A tryptophan on a largely helical face is the landmark of this site on a gamma-glutamylcyclotransferase family protein from Gammaproteobacteria. Around it lie a tyrosine, leucines, glutamates and several glutamines, and the binder facing them is a nanobody of 113 residues. All structures and outcomes described here are predictions from a model, and none is an experimental measurement.

The target sequence, which may be one domain of the protein, is: MTSTVLTFFYGGLINQRMLDRLGVNPTHREKAVLSGYGLTISPYVNLKREQLGTVFGQIMSVSHDELTKIYQQLKVKYLPQAVSVADSNGQQVAALCYIAPHMDRGIAEYDHVWMLLEAAQQNGFPGWYLELIQSFMPPQGTK

The starting nanobody is: DVQLVESGGGLVQPGGSLRLSCAASESILSGSLMAWYRQGPGEQRELVAVIGSNGKAFYADSVKGRFTISRDNAKNMVYLLMSNLRPEDTAVYYCNRNEDTPWGQGTQVTVSS

Structure prediction before any mutation:
């Protein structure tokens, strides 16, 4: 029996600082690309079907206990589904991907978008994708 | 290949100001998000400020209100104006774009009384 599950992450967990904060230690971690979806952050990261869309992230081998720790503490219910992602060599691999079937629209938190932007830049994701991430920033000086 | 050259660092007293410059070897700014990073002694490199191709800027909490990133696309330059500097701002500062551009040498900022 395997003790880990290959999972595609597209949100804050691709930032090492978030992995450290949550105590998540993947046994495998690399860049990956998911086609046919688009990123939204409203107020939390999510994916929508988008035929020509592309989502950049990482695949990680994590335990079921770690997946529970990640998703049980969230305010929004995310459900796993199987996706095919391109790994760092361009090879298609199957992974779990957690997507929220329902999310009330809201404004993203600055720090959440900042952490994703930081990780996206560190991973060398394309400039247009970083501009997309940046577009979800709340107005500065609000609240 | 694009090369980025940082300059403008130095030794400054707490509360002082510096302006860092980032020169690119080729015209790259019209379609690129640009960023400043810093790395303190024994620390990992952290993102400090970003500026999108549309001129919108965003900052780490630690520097909001004190630092201003700006760009001059005609001169192929990016700047970081640092005000009210504190000892914890001591670091080597690097600029980069997010397309696997090689890191430059950086420019040292030392805030000390």
């Amino acid at each position: 029996m395997t003790s880990t599950v290959l999972t595609f992450f597209y949100g804050g967990l691709i930032n090492q600082r978030m992995l450290d904060r949550l105590g998540v230690n993947p046994t495998h971690r690399e860049k990956a690309v998911l086609s046919g979806y688009g990123l939204t952050i409203s107020p939390y990261v999510n994916l929508k079907r988008e035929q020509l869309g592309t989502v950049f992230g990482q695949i990680m081998s994590v335990s079921h206990d770690e997946l529970t720790k990640i998703y049980q503490q969230l305010k929004v219910k995310y459900l796993p589904q199987a996706v095919s992602v391109a790994d760092s060599n361009g090879q298609q691999v199957a992974a779990l991907c957690y997507i929220a079937p329902h999310m009330d629209r809201g404004i993203a938190e600055y720090d959440h978008v900042w952490m994703l932007l930081e990780a996206a830049q560190q991973n060398g994701f394309p400039g247009w994708y970083l501009e997309l991430i940046q577009s979800f920033m709340p107005p500065q000086g609000t609240k | 290949d694009v090369q980025l050259v940082e300059s403008g660092g130095g030794l400054v007293q707490p509360g002082g100001s510096l302006r860092l410059s980032c020169a690119a070897s080729e015209s790259i700014l019209s379609g690129s998000l640009m960023a400043w990073y810093r790395q303190g002694p024994g620390e990992q490199r952290e993102l400090v400020a970003v500026i999108g191709s549309n001129g919108k800027a965003f900052y780490a909490d630690s520097v909001k209100g004190r630092f201003t990133i700006s760009r001059d696309n005609a001169k192929n330059m990016v700047y970081l104006l640092m005000s009210n500097l504190r000892p914890e701002d001591t670091a080597v500062y690097y600029c980069n774009r997010n397309e696997d551009t090689p890191w430059g040498q950086g420019t040292q900022v030392t805030v000390s009384s």

Residues are numbered sequentially along each chain, without an antibody numbering scheme. At the outset, the nanobody's L47, F58 and A60 surround that tryptophan, target W114. Its CDR2 also reaches target Y110, E131 and Q134, while CDR1 and CDR3 meet target L130. Each step is compared with the baseline, the leading design at that point.

The first step, D100Q in CDR3, has a negative predicted effect. Aspartate and glutamine both merely graze target G124, so the contacts do not explain the result, although the substitution does remove a negative charge. D100 is retained.

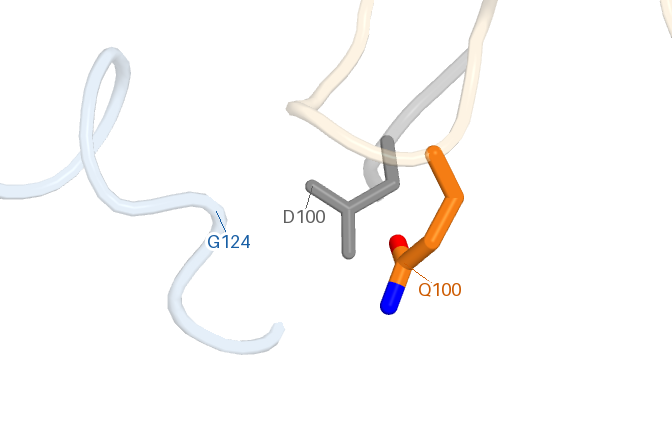
D100Q beside target G124, with the old side chain in gray, the new one in orange and target residues in blue, as in all close-ups. Dashes in these pictures mark polar contacts in a single prediction; the text follows the consensus of the predictions, so the two can differ.

Together, F58N in CDR2 and T101S in CDR3 are predicted to be beneficial. F58 lies against target Y110, W114, Q134 and M137; asparagine keeps the close fit with Y110, W114 and M137 and hydrogen bonds to Y110 and Q134. Neither residue at 101 holds a lasting contact with the target. Elsewhere, binder K56 engages target Q134 more fully and D100 forms a salt bridge with target K31, while E99 loses its bond to the backbone of target G127. An amide plausibly suits this partly polar patch, but neither substitution is tested alone. Both enter the baseline.

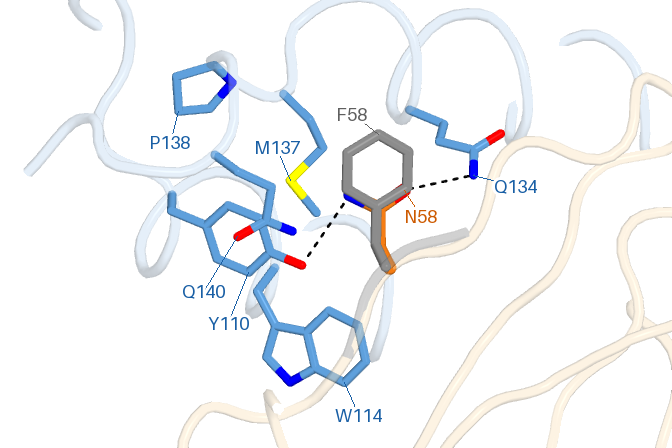
F58N among target Y110, W114, Q134 and M137.

Y59F in CDR2 is predicted to be neutral. This position hydrogen bonds to target Y110 through its backbone, which phenylalanine does equally well, so the hydroxyl appears dispensable. The baseline keeps tyrosine.

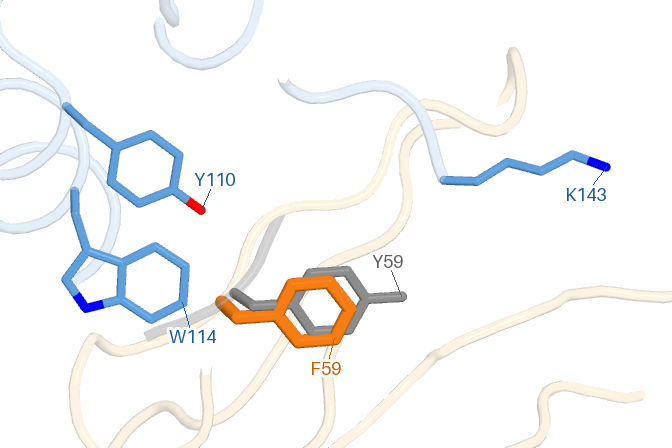
Y59F with target Y110, W114 and K143.

With N54D in CDR2, predicted binding is much weaker. Asparagine brushes target E131, whereas aspartate has no persistent partner. Binder K56 also stops resting against target Q134, and the salt bridge from D100 to target K31 disappears. Repulsion between the new carboxylate and E131 is a likely cause, and the substitution is discarded.

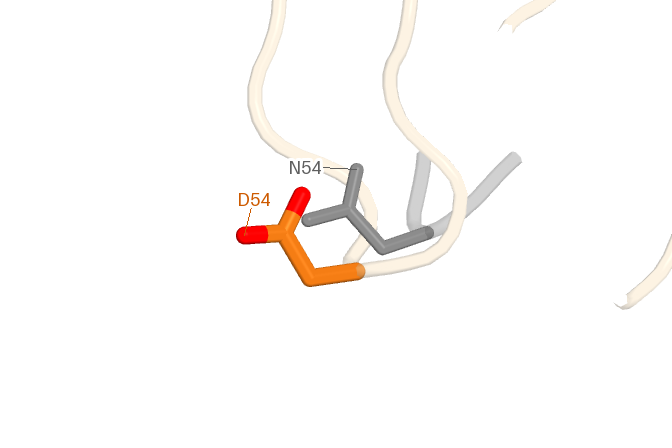
N54D, with no target residue near enough to be drawn.

G52H, also in CDR2, is predicted to be strongly deleterious. Glycine sits just within reach of target E131 and Q134; histidine presses against both, and binder K56 no longer lies against Q134. The ring probably crowds a place where the loop must approach the helix closely. Glycine stays.

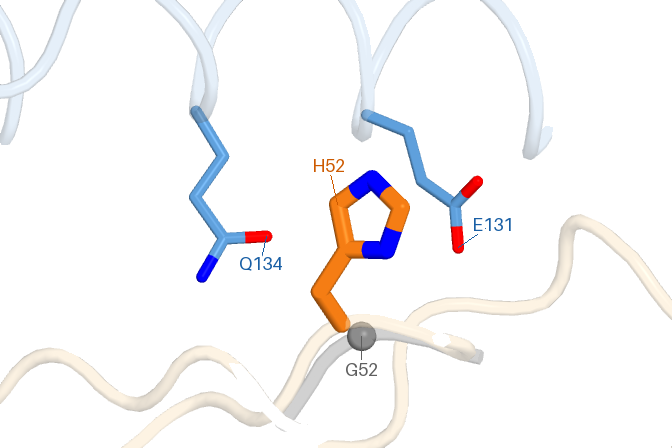
G52H facing target E131 and Q134.

In CDR1, S32Y leaves predicted binding essentially unchanged. Tyrosine, like serine, only skims target E131, so the large ring finds little to do. Binder V50 gains contact with target W114, but the substitution is not adopted.

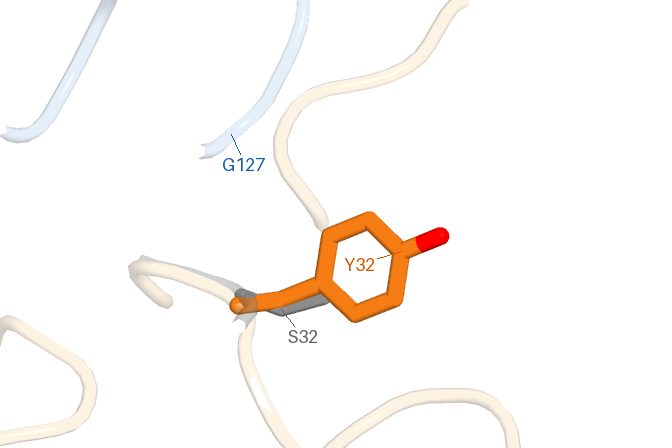
S32Y near target G127.

At the same position, the predicted effect of S32N is positive. Asparagine keeps the light contact with target E131 and adds another with G127, and binder V50 again meets target W114. Since that V50 contact also appears with tyrosine, it cannot alone account for the gain. A compact amide may fit this edge of the site better, though the contacts offer little evidence. N32 joins the baseline.

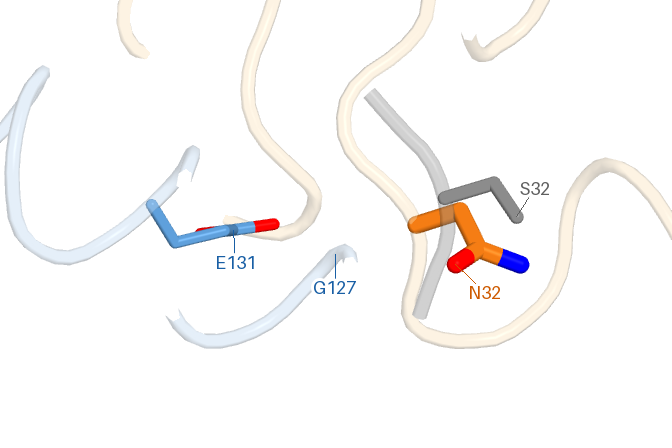
S32N beside target G127 and E131.

A57P in CDR2 makes no appreciable predicted difference. Alanine lightly touches target Q134 and Q140, proline only Q134, and binder Y37 settles against target Q121. The backbone evidently tolerates the constraint of a proline without profiting from it, and alanine remains.

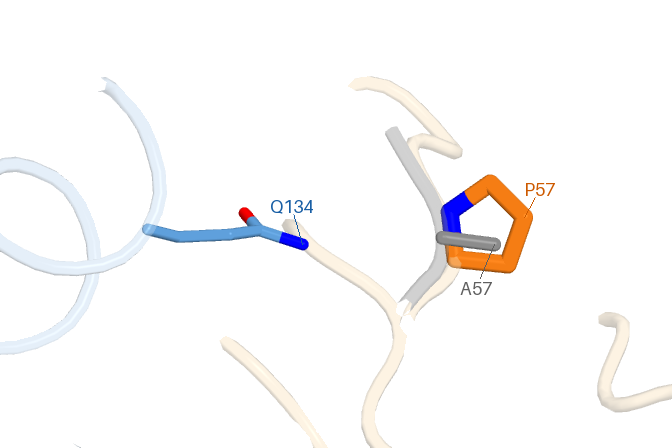
A57P next to target Q134.

When G52Y and N58M are combined in CDR2, the predicted effect is strongly negative. The model can no longer place the nanobody with confidence, so no new contacts can be described. Tyrosine brings bulk to the position nearest target E131 and Q134, and methionine cannot reproduce the side-chain hydrogen bonds of N58 to target Y110 and Q134. Either could contribute, and neither is kept.

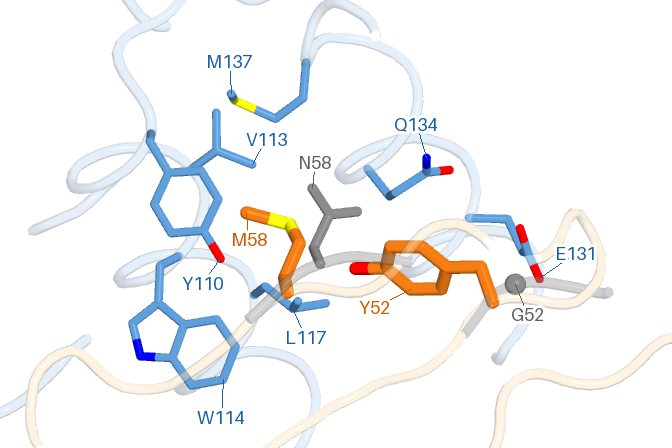
G52Y and N58M with target Y110, W114, L117, E131, Q134 and M137.

Predicted binding is stronger with E99Y in CDR3. Both residues form a main-chain hydrogen bond with the backbone of target Q121 and lie against Q121 and Q122, so the contacts do not reveal the reason. The flat ring may cover these glutamines better, or removing a charge may help near a helix that carries target E118. Y99 is carried forward.

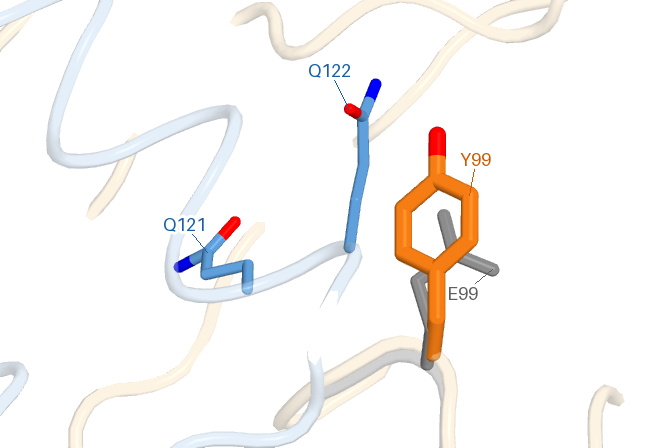
E99Y against target Q121 and Q122.

V50S in CDR2 has a large negative predicted effect. Valine nestles against target W114 and L117; serine leaves both and hydrogen bonds to target Q134. Neighbouring contacts shift, with binder K56 no longer resting on Q134, Y59 losing its backbone bond to target Q140, and K64 moving from Q140 to target Y110. The new polar bond seems a poor exchange for covering a hydrophobic patch, and valine is retained.

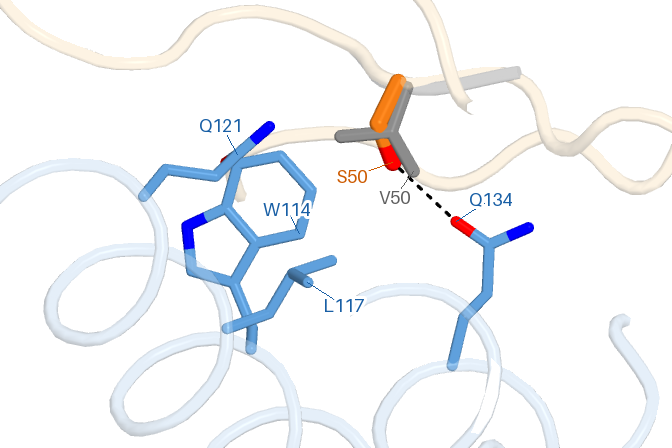
V50S with target W114, L117, Q121 and Q134.

L33H in CDR1 is predicted to weaken binding substantially. Leucine fits against target L130 and Q134, with a backbone hydrogen bond to E131. Histidine still meets L130, reaches G127, and bonds to Q134 and, through its backbone, to Q121. Although some contacts form elsewhere, binder Y37 loses its hydrogen bond to target Q121, V50 leaves target W114, and S53 loses its backbone bond to target E131. The polar ring appears to shift the nanobody on the site, so leucine stays.

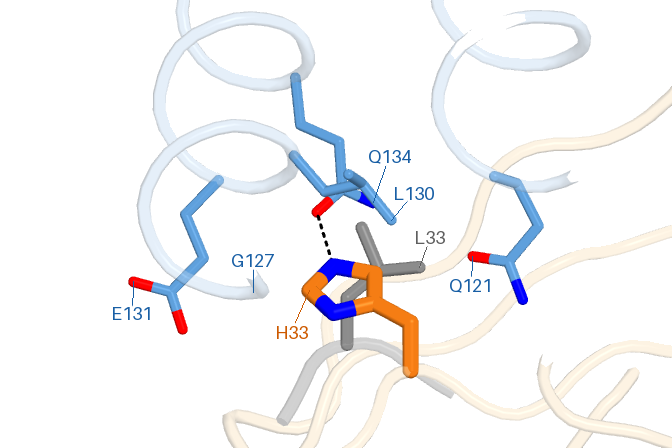
L33H among target Q121, G127, L130, E131 and Q134.

The step to Y59Q is predicted to be neutral. Of this position's backbone hydrogen bonds to target Y110 and Q140, glutamine preserves the one to Y110. An aromatic ring seems unnecessary here, and the baseline is unchanged.

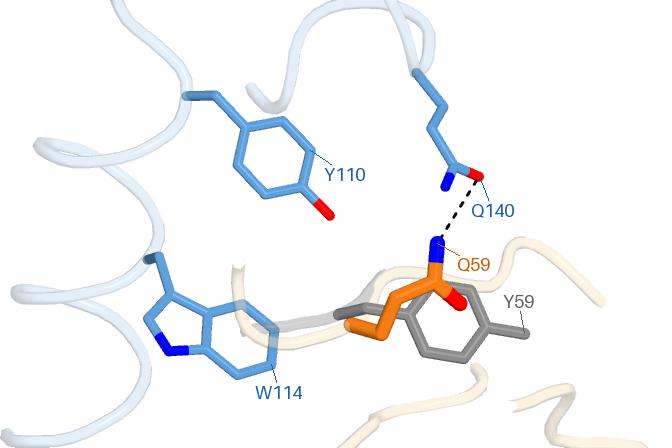
Y59Q with target Y110, W114 and Q140.

Pairing G52N in CDR2 with N98S in CDR3 gives weaker predicted binding. N52 presses on target E131 and Q134 and bonds to Q134, but its neighbour S53 loses its hydrogen bonds to E131, and V50 parts from target W114. Meanwhile, the shorter serine only grazes target Q121 and G124, against which N98 sits snugly. Crowding at one position and a looser fit at the other are both plausible, and the pair is dropped without their shares being resolved.

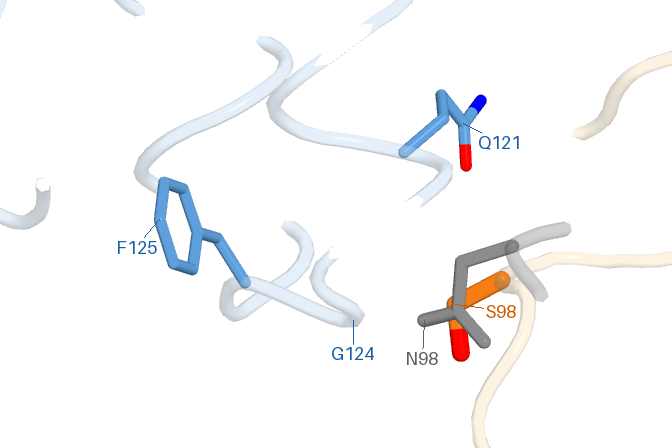
N98S near target Q121, G124 and F125.

For G52Q alone, predicted binding is far weaker. Where glycine makes only glancing contact, glutamine lies against target E131 and Q134 and hydrogen bonds to the backbone of E131 and to Q134. However, binder L33 and K56 lose their close fit with Q134, and V50 loses target W114. As with histidine, a side chain here seems to displace more useful contacts than it supplies. G52 is kept.

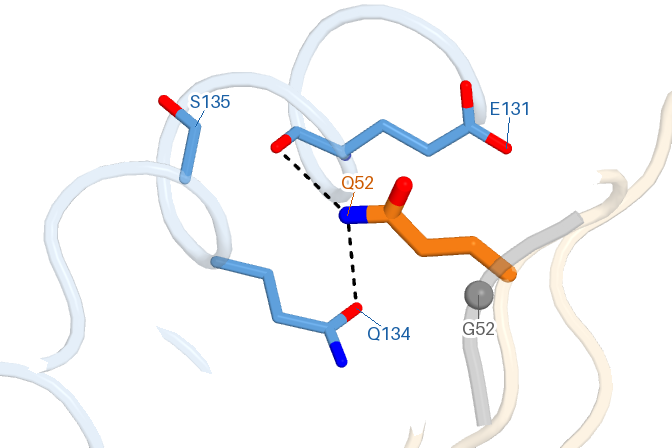
G52Q facing target E131, Q134 and S135.

Y59R in CDR2 together with Y99V in CDR3 is predicted to be deleterious. Arginine keeps the backbone bond to target Y110 but not that to Q140. Valine still contacts target Q121 and Q122, yet the main-chain bond to Q121 is gone. Binder N98 and D100 ease away from target Q121 and G124, respectively, and K64 leaves target Q140. The tolerance seen at 59 casts suspicion on valine, although arginine is not tested separately. Both tyrosines remain.

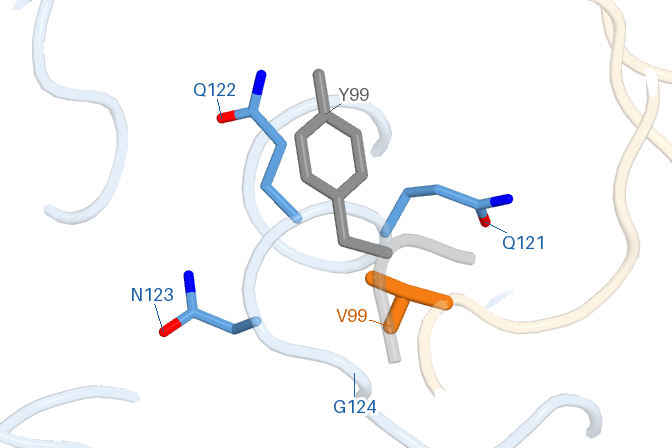
Y99V with target Q121, Q122, N123 and G124.

The predicted effect of N98Y in CDR3 is markedly negative. Asparagine tucks against target Q121 and G124, whereas tyrosine gives up both for a faint contact with G127. Binder V50 also loses target W114, and Y59 its bond to target Q140. The ring is probably too large for this corner at the end of the helix, and it is not adopted.

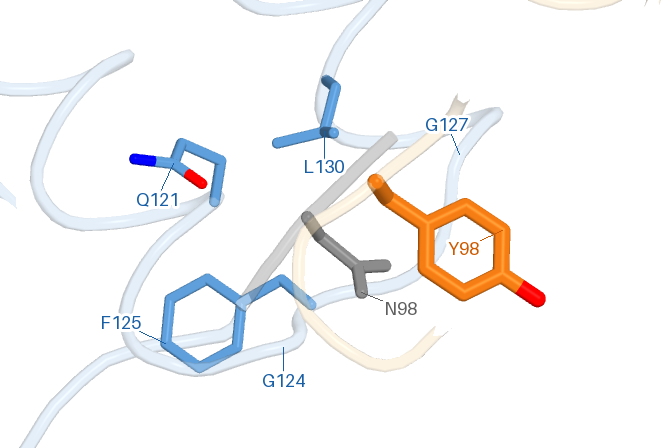
N98Y among target Q121, G124, F125, G127 and L130.

Y59E in CDR2 is predicted to leave binding much as it was. The backbone bond to target Y110 persists, while that to Q140 lapses, as does the bond from binder K56 to the backbone of target Q134. Even a negative charge is tolerated, consistent with a position that acts mainly through its main chain. The baseline stands.

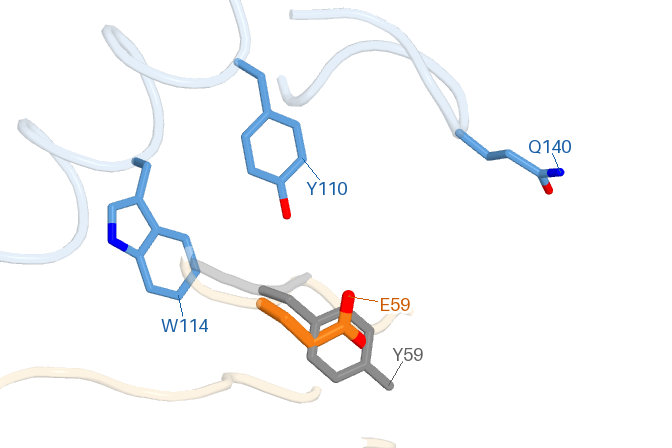
Y59E with target Y110, W114 and Q140.

The best design overall carries S32N, F58N, E99Y and T101S. Its predicted binding is much stronger than that of the starting nanobody, and its interface is modelled with confidence.

Its sequence is: DVQLVESGGGLVQPGGSLRLSCAASESILSGNLMAWYRQGPGEQRELVAVIGSNGKANYADSVKGRFTISRDNAKNMVYLLMSNLRPEDTAVYYCNRNYDSPWGQGTQVTVSS

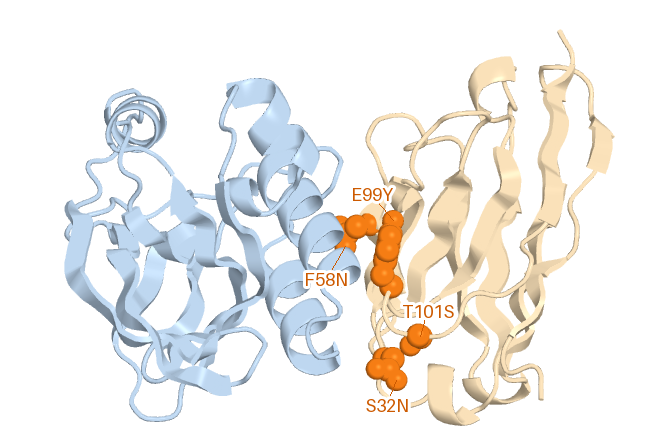
The whole final complex, with the target in pale blue, the binder in pale orange and the side chains that differ from the start as orange spheres.

For this target, the predictions favor a hydrophobic centre surrounded by closely fitting polar groups. Binder V50 covers target W114 and L117, and L33 covers target L130; polar replacements at either position are costly despite their new hydrogen bonds. Framework L47 and A60 also meet W114, and Y37 bonds to target Q121, though these positions are not varied. In CDR2, the favored arrangement is glycine at 52, which leaves room for S53 to bond to target E131 and for K56 to engage target Q134, with asparagine at 58 linking target Y110 and Q134. In CDR3, it is a compact asparagine at 98, tyrosine at 99 against target Q121 and Q122, and aspartate at 100 opposite target K31. Asparagine is also preferred at 32, whereas 57 accepts proline and 59 accepts varied side chains. The predictions argue against added bulk at 52 or 98, a negative charge at 54 beside target E131, and polar bonds gained at the expense of the hydrophobic centre.